Q: How can a binder grip a site that offers mostly bare backbone, small side chains and a few leucines? The target is a competence protein from Actinomycetes, possibly a single domain of it, and the binder is a 78-residue miniprotein.

Target: MADDDVVEGTDTSDELIEQLAQLASDKELTLGCAESLTAGTLAARLGAAKGSSDWFRGGIVAYSREVKYGLLEVPEGPVVSESAARTMAESTSRLLGADIVVAVSGAGGPDPQDGRPPGTVCFATTGPDGTRSEEQRFDGDPQDVLARTVRHALSLLVERASA

Starting binder: RLSAAKARAALRAIVEEARRRGAFEILIDVDLDENTINVAFRYRRGGDLYEARVRYEVDPETGEPTPVEEEVEVVERR

Predicted starting complex, target first:
């Protein structure tokens, strides 16, 4: 895996990680992640960051529906949804003991998933002020979608750590 | 096939064991089709940073996790 962003014209993931590490250290926050389509890539970027042993609690890769339903307590049904992402984030926060968790669940492509077109990714973050969620639509092939998902998840973590 | 409840109980036991070994970063990959849980965790000993990778097989009847493979490597020396 390259250390840089995979999408041409952007290299902000390293900048986001640096911001995140500073914020987590300054505020004594612990962070975690729950992944599906990114298959551990987000956790790998966070774990490689300088000082991560002080603030990164790790992550859970819940690639299959069965893992989402059973382990992360997502209600049976669509997993590419804001509701599923919210549950993934909250469950992972409890399991890892992390203050802020970002969760990602989406249709990486090339085929639709849960009736959602390729490039649809749902995000959620937990934090002291509760859980937030959103849906994004990314263009490009599956690798483009993956790269943009990772970058956006990092931006959301920075946002929650700044609040 | 391993039930969700048993998989969750196995996960908790695995995380508690990793924490008992001093883990501060725990990465978990679960595959219920193969009744396996793969855990990577990092800890420090004598100033060096280690990463342990453990594969557990979970008994689908009892939910008991059994470590079947473990590798430990030095990630960083102080």
């Amino acid at each position: 895996m390259a250390d840089d962003d995979v999408v041409e014209g952007t290299d902000t993931s390293d900048e986001l990680i640096e911001q995140l590490a500073q914020l987590a250290s300054d505020k004594e926050l612990t962070l975690g992640c729950a992944e599906s389509l990114t298959a551990g890539t987000l956790a790998a970027r966070l774990g490689a960051a300088k000082g991560s042993s002080d603030w990164f609690r790790g992550g859970i890769v819940a690639y299959s529906r069965e893992v989402k339903y059973g382990l992360l307590e997502v209600p049976e049904g669509p997993v590419v949804s804001e509701s599923a992402a919210r549950t993934m984030a909250e469950s992972t926060s409890r399991l890892l003991g992390a203050d802020i968790v970002v969760a990602v669940s989406g249709a990486g492509g090339p085929d639709p998933q849960d009736g959602r077109p390729p490039g649809t990714v749902c995000f959620a973050t937990t934090g002291p002020d509760g859980t937030r969620s959103e849906e994004q639509r990314f263009d490009g092939d599956p690798q483009d979608v993956l790269a943009r998902t990772v970058r956006h998840a990092l931006s959301l973590l920075v946002e929650r750590a700044s609040a | 096939r391993l039930s969700a409840a048993k998989a969750r109980a196995a996960l908790r036991a695995i995380v508690e064991e990793a924490r008992r070994r001093g883990a501060f970063e725990i990465l978990i990959d679960v595959d219920l089709d193969e009744n396996t849980i793969n855990v990577a965790f990092r800890y420090r000993r004598g100033g060096d940073l280690y990463e342990a990778r453990v594969r557990y097989e979970v008994d689908p009847e009892t939910g008991e996790p059994t470590p079947v493979e473990e590798e430990v490597e030095v990630v960083e020396r102080r």

A: The binder's first strand hydrogen-bonds along the target's backbone from Arg57 to Val61, while its first helix covers the target's Leu71 and Leu95. All structures and binding outcomes here are computed estimates, not measurements.

Q: The first candidate swaps binder Ala7 to Ile, Arg8 to Ile, Leu27 to Ser and Val30 to Phe. What do the originals touch?

A: Ala7 grazes target Leu71, Arg8 meets Leu71 and salt-bridges Glu73, Leu27 covers Gly58 and Gly59, and Val30 meets Val67 and Leu71. The candidate is predicted to bind far worse. No reliable pose emerges, though losing the salt bridge may contribute.

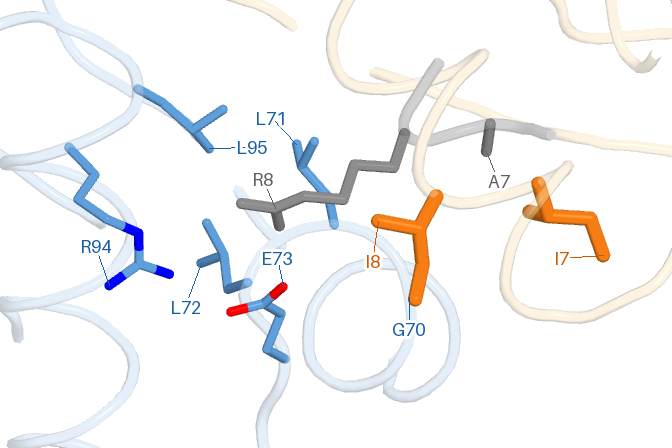
Arg8 to Ile and Ala7 to Ile near target Leu71 and Glu73, with old side chains gray, new ones orange and target residues blue. Dashes in these pictures mark polar contacts in a single prediction; the text counts only contacts that most of the models share.

Q: What about Leu11 to Ser, Ile26 to Val, Ile28 to Met and Leu32 to Pro?

A: Leu11 rests on target Leu71 and Leu95, both isoleucines pair with the target's strand, and Leu32 meets Glu66 and Val67. This is a poorer predicted binder. Its placement is uncertain, but serine plausibly gives up hydrophobic packing.

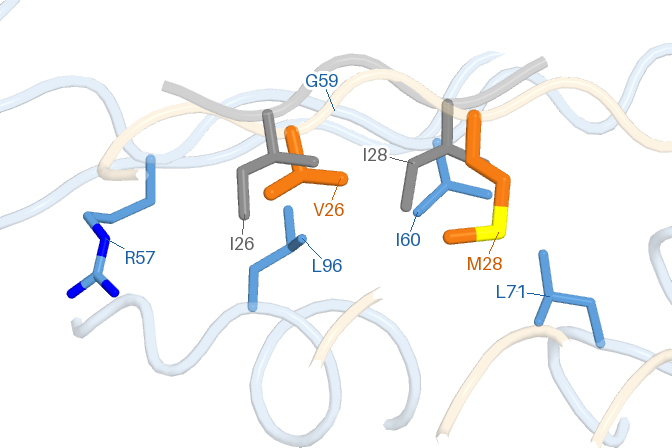
Ile28 to Met and Ile26 to Val near target Gly59 and Ile60.

Q: And Leu27 to Gly, Ile28 to Asp, Arg42 to Lys and Arg44 to Lys?

A: Leu27 and Ile28 lie along the target's strand, while the arginines brush its Gly47 and Ser53. The set is computed to be strongly unfavorable. The model settles on no pose; glycine and aspartate, both poor strand formers, may weaken the pairing.

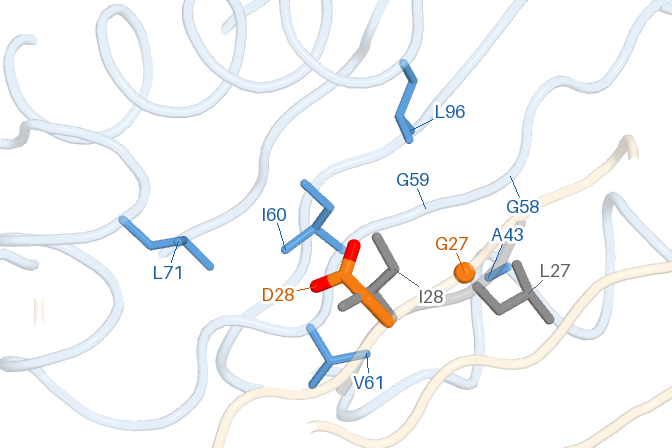
Ile28 to Asp and Leu27 to Gly, overlaid on the earlier pose, near target Gly59 and Val61.

Q: What does Ile26 to Gln do alone?

A: Ile26 shares backbone hydrogen bonds with target Arg57 and Gly59. With glutamine, the design is predicted to bind worse. No dependable contacts emerge, but since glutamine retains those backbone groups, isoleucine's shape and hydrophobicity probably matter.

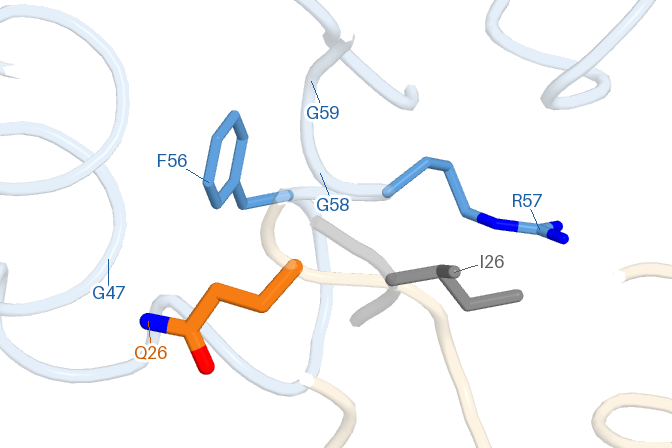
Ile26 to Gln, overlaid on the earlier pose, near target Phe56 and Gly59.

Q: Take Ala4 to Val, Ile26 to Met, Ile28 to Asn and Asp29 to Glu.

A: Ala4 sits on target Gly70, the isoleucines pair with its strand, and Asp29 skims its Val61. The result is a much poorer predicted binder, with no trustworthy pose. Replacing both strand-favoring isoleucines is one possible cause.

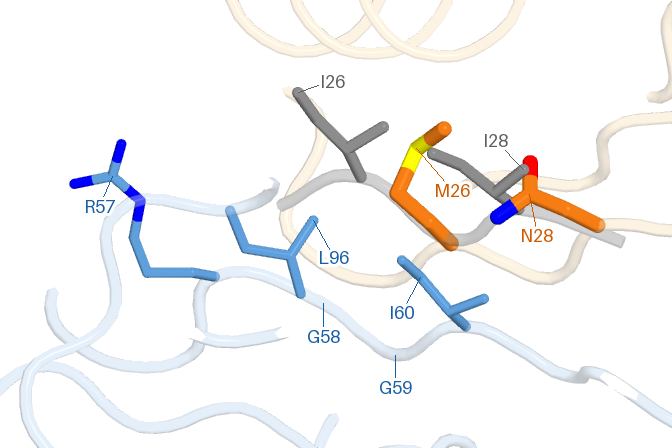
Ile28 to Asn and Ile26 to Met near target Gly59 and Ile60.

Q: How do Ala4 to Ile and Phe24 to Tyr fare?

A: Ala4 contacts target Gly70, and Phe24 leans on target Ser53. The pair is computed to be unfavorable. Both side chains grow, but without a credible pose, crowding is only a guess.

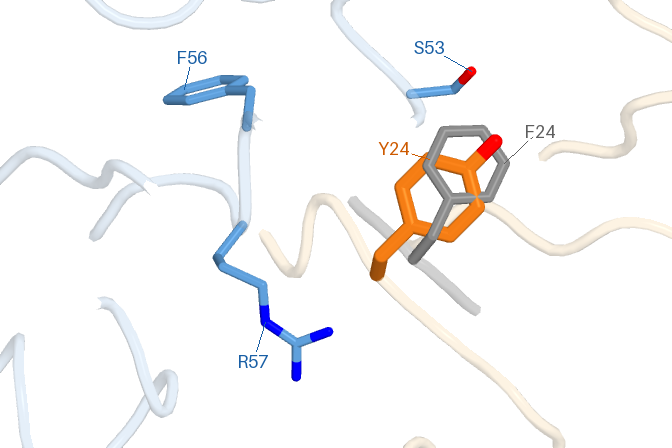
Phe24 to Tyr near target Ser53 and Phe56.

Q: What of Arg19 to Pro, Glu25 to Asp, Asp33 to Pro and Arg42 to Gln?

A: Arg19 hydrogen-bonds to the backbone of target Leu95 and Leu96, Glu25 meets Phe56, and Arg42 grazes Gly47; Asp33 has no lasting partner. This candidate is predicted to bind worse. Its pose is unresolved, though proline cannot donate arginine's hydrogen bonds and may distort the helix.

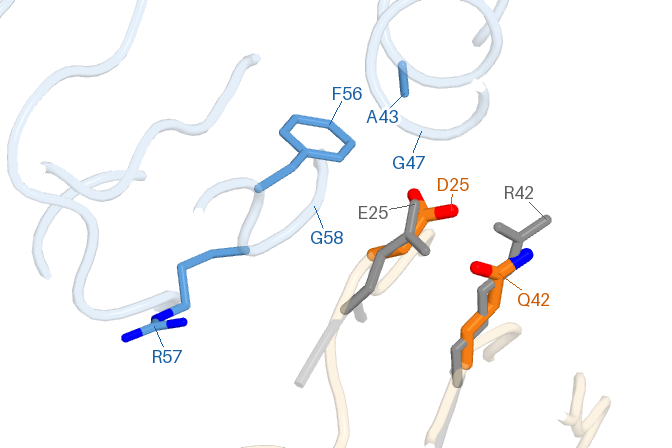
Glu25 to Asp and Arg42 to Gln near target Phe56 and Gly47.

Q: And Arg8 to Ser with Ile28 to Ser?

A: Arg8 salt-bridges target Glu73, and Ile28 pairs with target Gly59 and Val61. Together the swaps make a far poorer predicted binder. No firm pose appears; the helix and strand may both lose their hold.

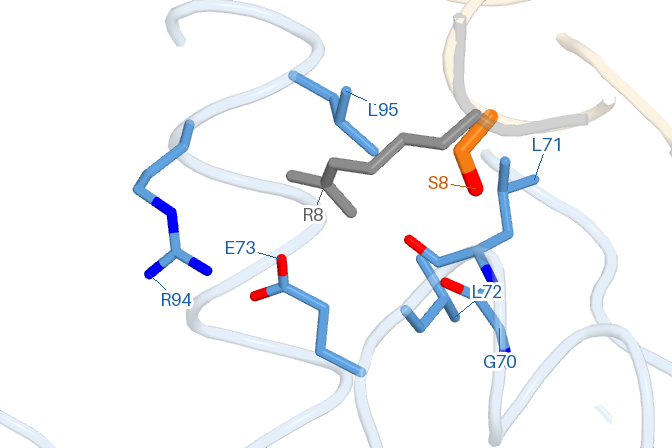
Arg8 to Ser, overlaid on the earlier pose, near target Leu71 and Glu73.

Q: What about Phe24 to Lys with Ile26 to His?

A: Phe24 touches target Ser53, and Ile26 pairs with target Arg57 and Gly59. The combination is computed to be unfavorable. The placement is uncertain, but lysine might be repelled by Arg57, and histidine is another polar replacement for isoleucine.

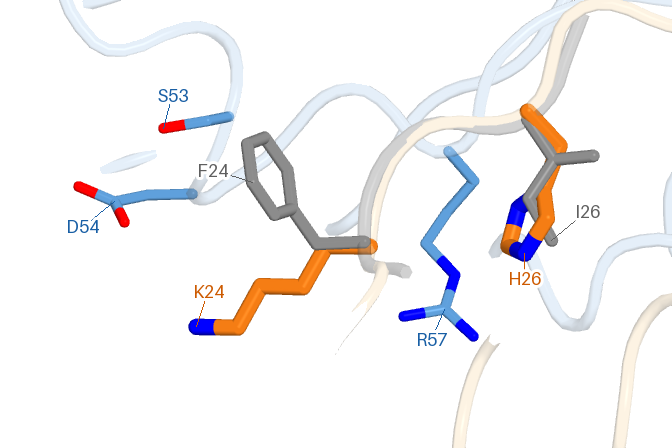
Ile26 to His and Phe24 to Lys near target Ser53, Asp54 and Arg57.

Q: And Phe24 to Tyr with Leu27 to Met?

A: The originals cover target Ser53, Gly58 and Gly59. Though conservative, this candidate is predicted to bind worse. There are no reliable contacts to explain why.

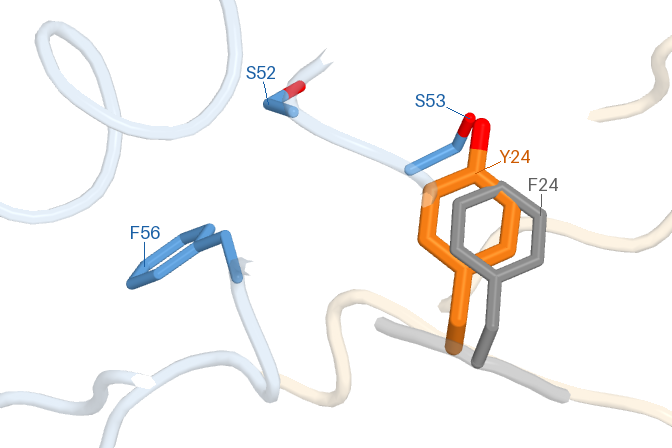
Phe24 to Tyr, overlaid on the earlier pose, near target Ser52, Ser53 and Phe56.

Q: What happens with Glu25 to Pro?

A: Glu25 lies against target Phe56. The candidate is predicted to bind far better and becomes the working design. Pro25 only brushes target Phe56, Arg57 and Gly58, but binder Ile26 now packs against Gly47 and Phe56, and binder Arg8 reaches Leu95. Binder Leu11 and Leu32 lose target Leu71 and Val67, respectively. Proline probably helps by holding the backbone in a shape that seats its neighbor.

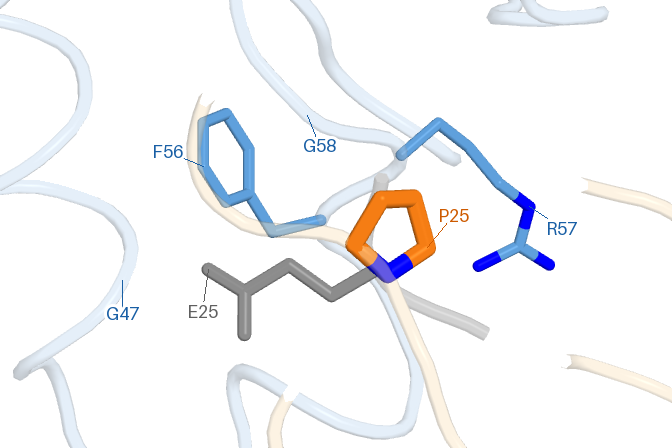
Glu25 to Pro near target Phe56, Arg57 and Gly58.

Q: From there, what about Arg8 to Leu, Phe24 to Tyr, Ile26 to Pro and Leu32 to Val?

A: Arg8 now hydrogen-bonds to target Gly70's backbone, Phe24 covers Ser52 and Ser53, Ile26 pairs with Gly59, and Leu32 meets Glu66. The set is computed to be highly unfavorable, and no convincing pose forms. Proline lacks the backbone NH used in pairing, and leucine lacks arginine's polar tip; either could matter.

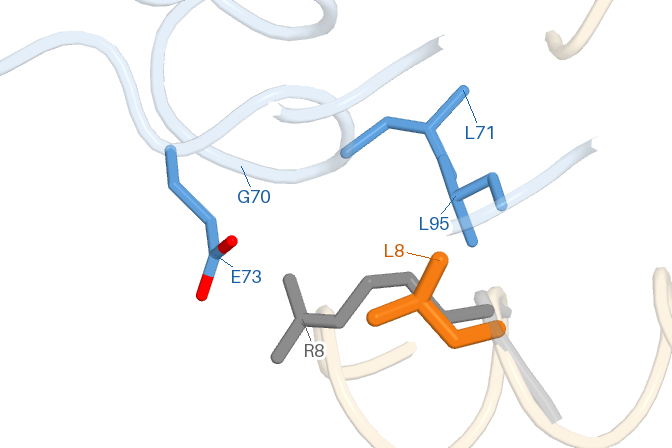
Arg8 to Leu, overlaid on the earlier pose, near target Gly70, Glu73 and Leu95.

Q: How about Phe24 to Gln with Leu27 to Ser?

A: In the working design, Phe24 covers target Ser52 and Ser53, and Leu27 meets Gly40 and Val61. This is a better predicted binder, and both swaps carry forward. Gln24 hydrogen-bonds to target Ser52 and to the backbone of Ser52 and Phe56, while Ser27 makes only light contact. Binder Leu11 regains target Leu71, though Ile26 loses Phe56. A neutral amide plausibly suits this polar patch, but neither swap is tested alone.

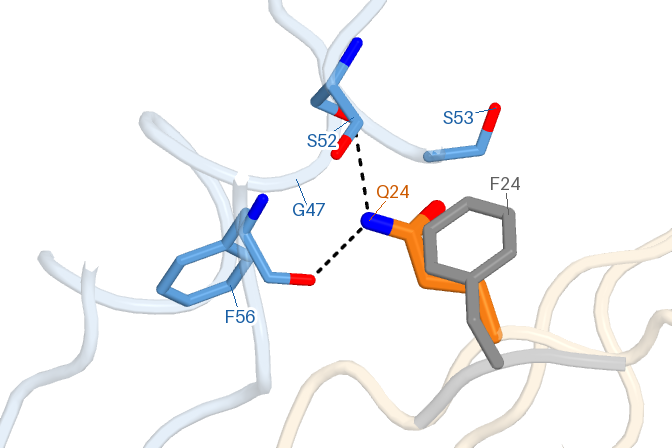
Phe24 to Gln near target Ser52, Ser53 and Phe56.

Q: And Ala4 to Gly, Arg20 to Ala, Asp29 to Ala and Thr66 to Val?

A: Ala4 rests on target Gly70 and Asp29 skims Val61; the others have no stable partner. The set is computed to be favorable and joins the working design. The new residues touch little or nothing. However, binder Arg8 and Arg19 gain hydrogen bonds to the backbone of target Leu71 and Arg57, respectively, and binder Ile26 recovers Phe56 as Ile28 loses Ile60. Glycine may let the helix settle closer, but no swap can take sole credit.

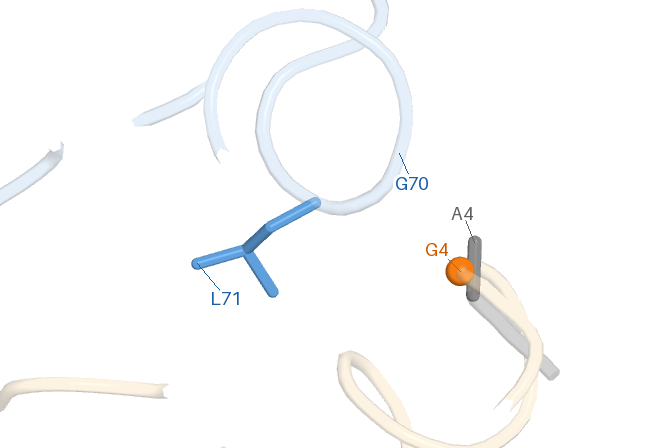
Ala4 to Gly near target Gly70 and Leu71.

Q: What about Gly4 to Leu, Arg19 to Trp, Val30 to Phe and Arg42 to Tyr?

A: Gly4 grazes target Gly70 and Leu71, Arg19 hydrogen-bonds to the backbone of Arg57 and Leu96, Val30 meets Leu71, and Arg42 brushes Gly47 and Ala48. The candidate is predicted to bind much worse. On the target, Trp19 spreads over Thr30 and Ser53 through Arg57, Leu4 meets Gly70, Phe30 keeps Leu71, and Tyr42 covers Ala44, Gly47 and Ala48. Yet the binder's hydrogen bonds from positions 19 and 24 vanish, and the added packing apparently cannot compensate.

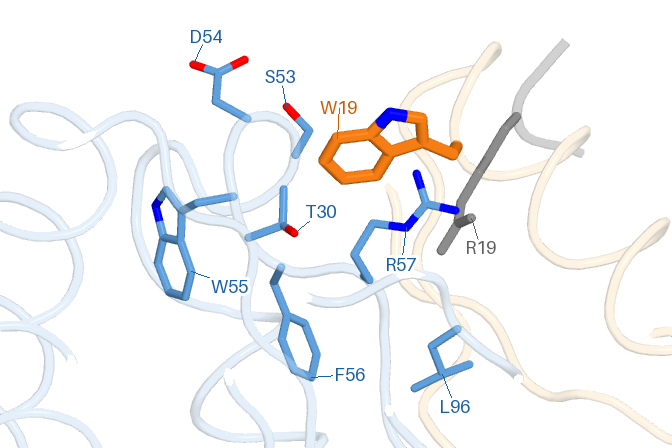
Arg19 to Trp near target Trp55, Phe56, Arg57 and Leu96.

Q: What does Arg8 to Val do alone?

A: Arg8 hydrogen-bonds to the backbone of target Gly70 and Leu71, salt-bridges Glu73 and packs against Leu95. The swap yields a far poorer predicted binder. Val8 keeps only Leu71, and binder Gln24 loses a hydrogen bond to target Ser52. Arginine's reach and charged tip seem essential, consistent with the serine, leucine and isoleucine candidates.

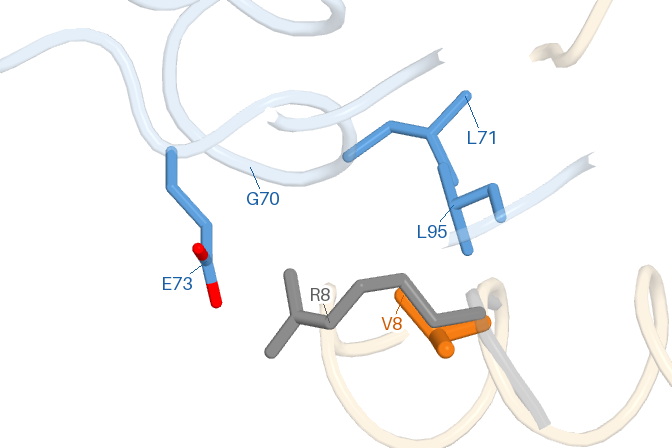
Arg8 to Val near target Gly70, Leu71, Glu73 and Leu95.

Q: Which design is best overall?

A: The working design, which carries Gly4, Ala20, Gln24, Pro25, Ser27, Ala29 and Val66. It is predicted to bind far better than the start, with a confidently modelled interface.

Final binder: RLSGAKARAALRAIVEEARARGAQPISIAVDLDENTINVAFRYRRGGDLYEARVRYEVDPETGEPVPVEEEVEVVERR

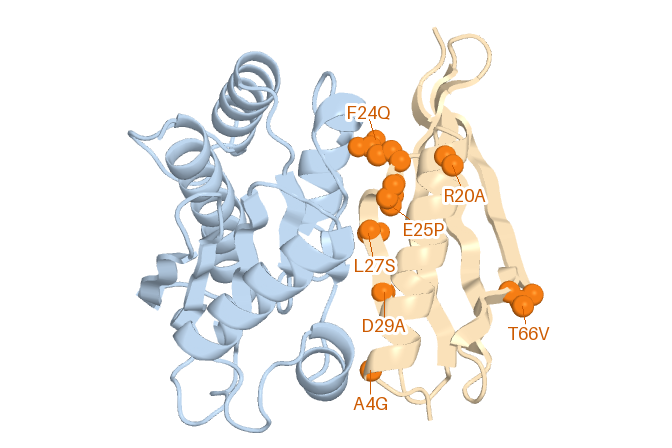
The whole final complex, with the target pale blue, the binder pale orange and side chains changed from the start as orange spheres.

Q: What does this target want from a binder?

A: The predictions favor backbone pairing with target Gly59 and Val61 through binder Ile26 and Ile28, preceded by Pro25. They favor hydrogen-bonding side chains around that strand: Arg8 at target Gly70, Leu71 and Glu73, Arg19 at the backbone of Arg57 and Leu96, and Gln24 at Ser52. Binder Leu11 and Val30 supply hydrophobic cover for target Leu71, and position 4 seems best kept small.

They disfavor replacing Arg8 or Ile26, putting polar residues at 28, and trading hydrogen bonds for bulk. The evidence is firmest for Arg8, Pro25 and Ile26, where single swaps isolate the effect.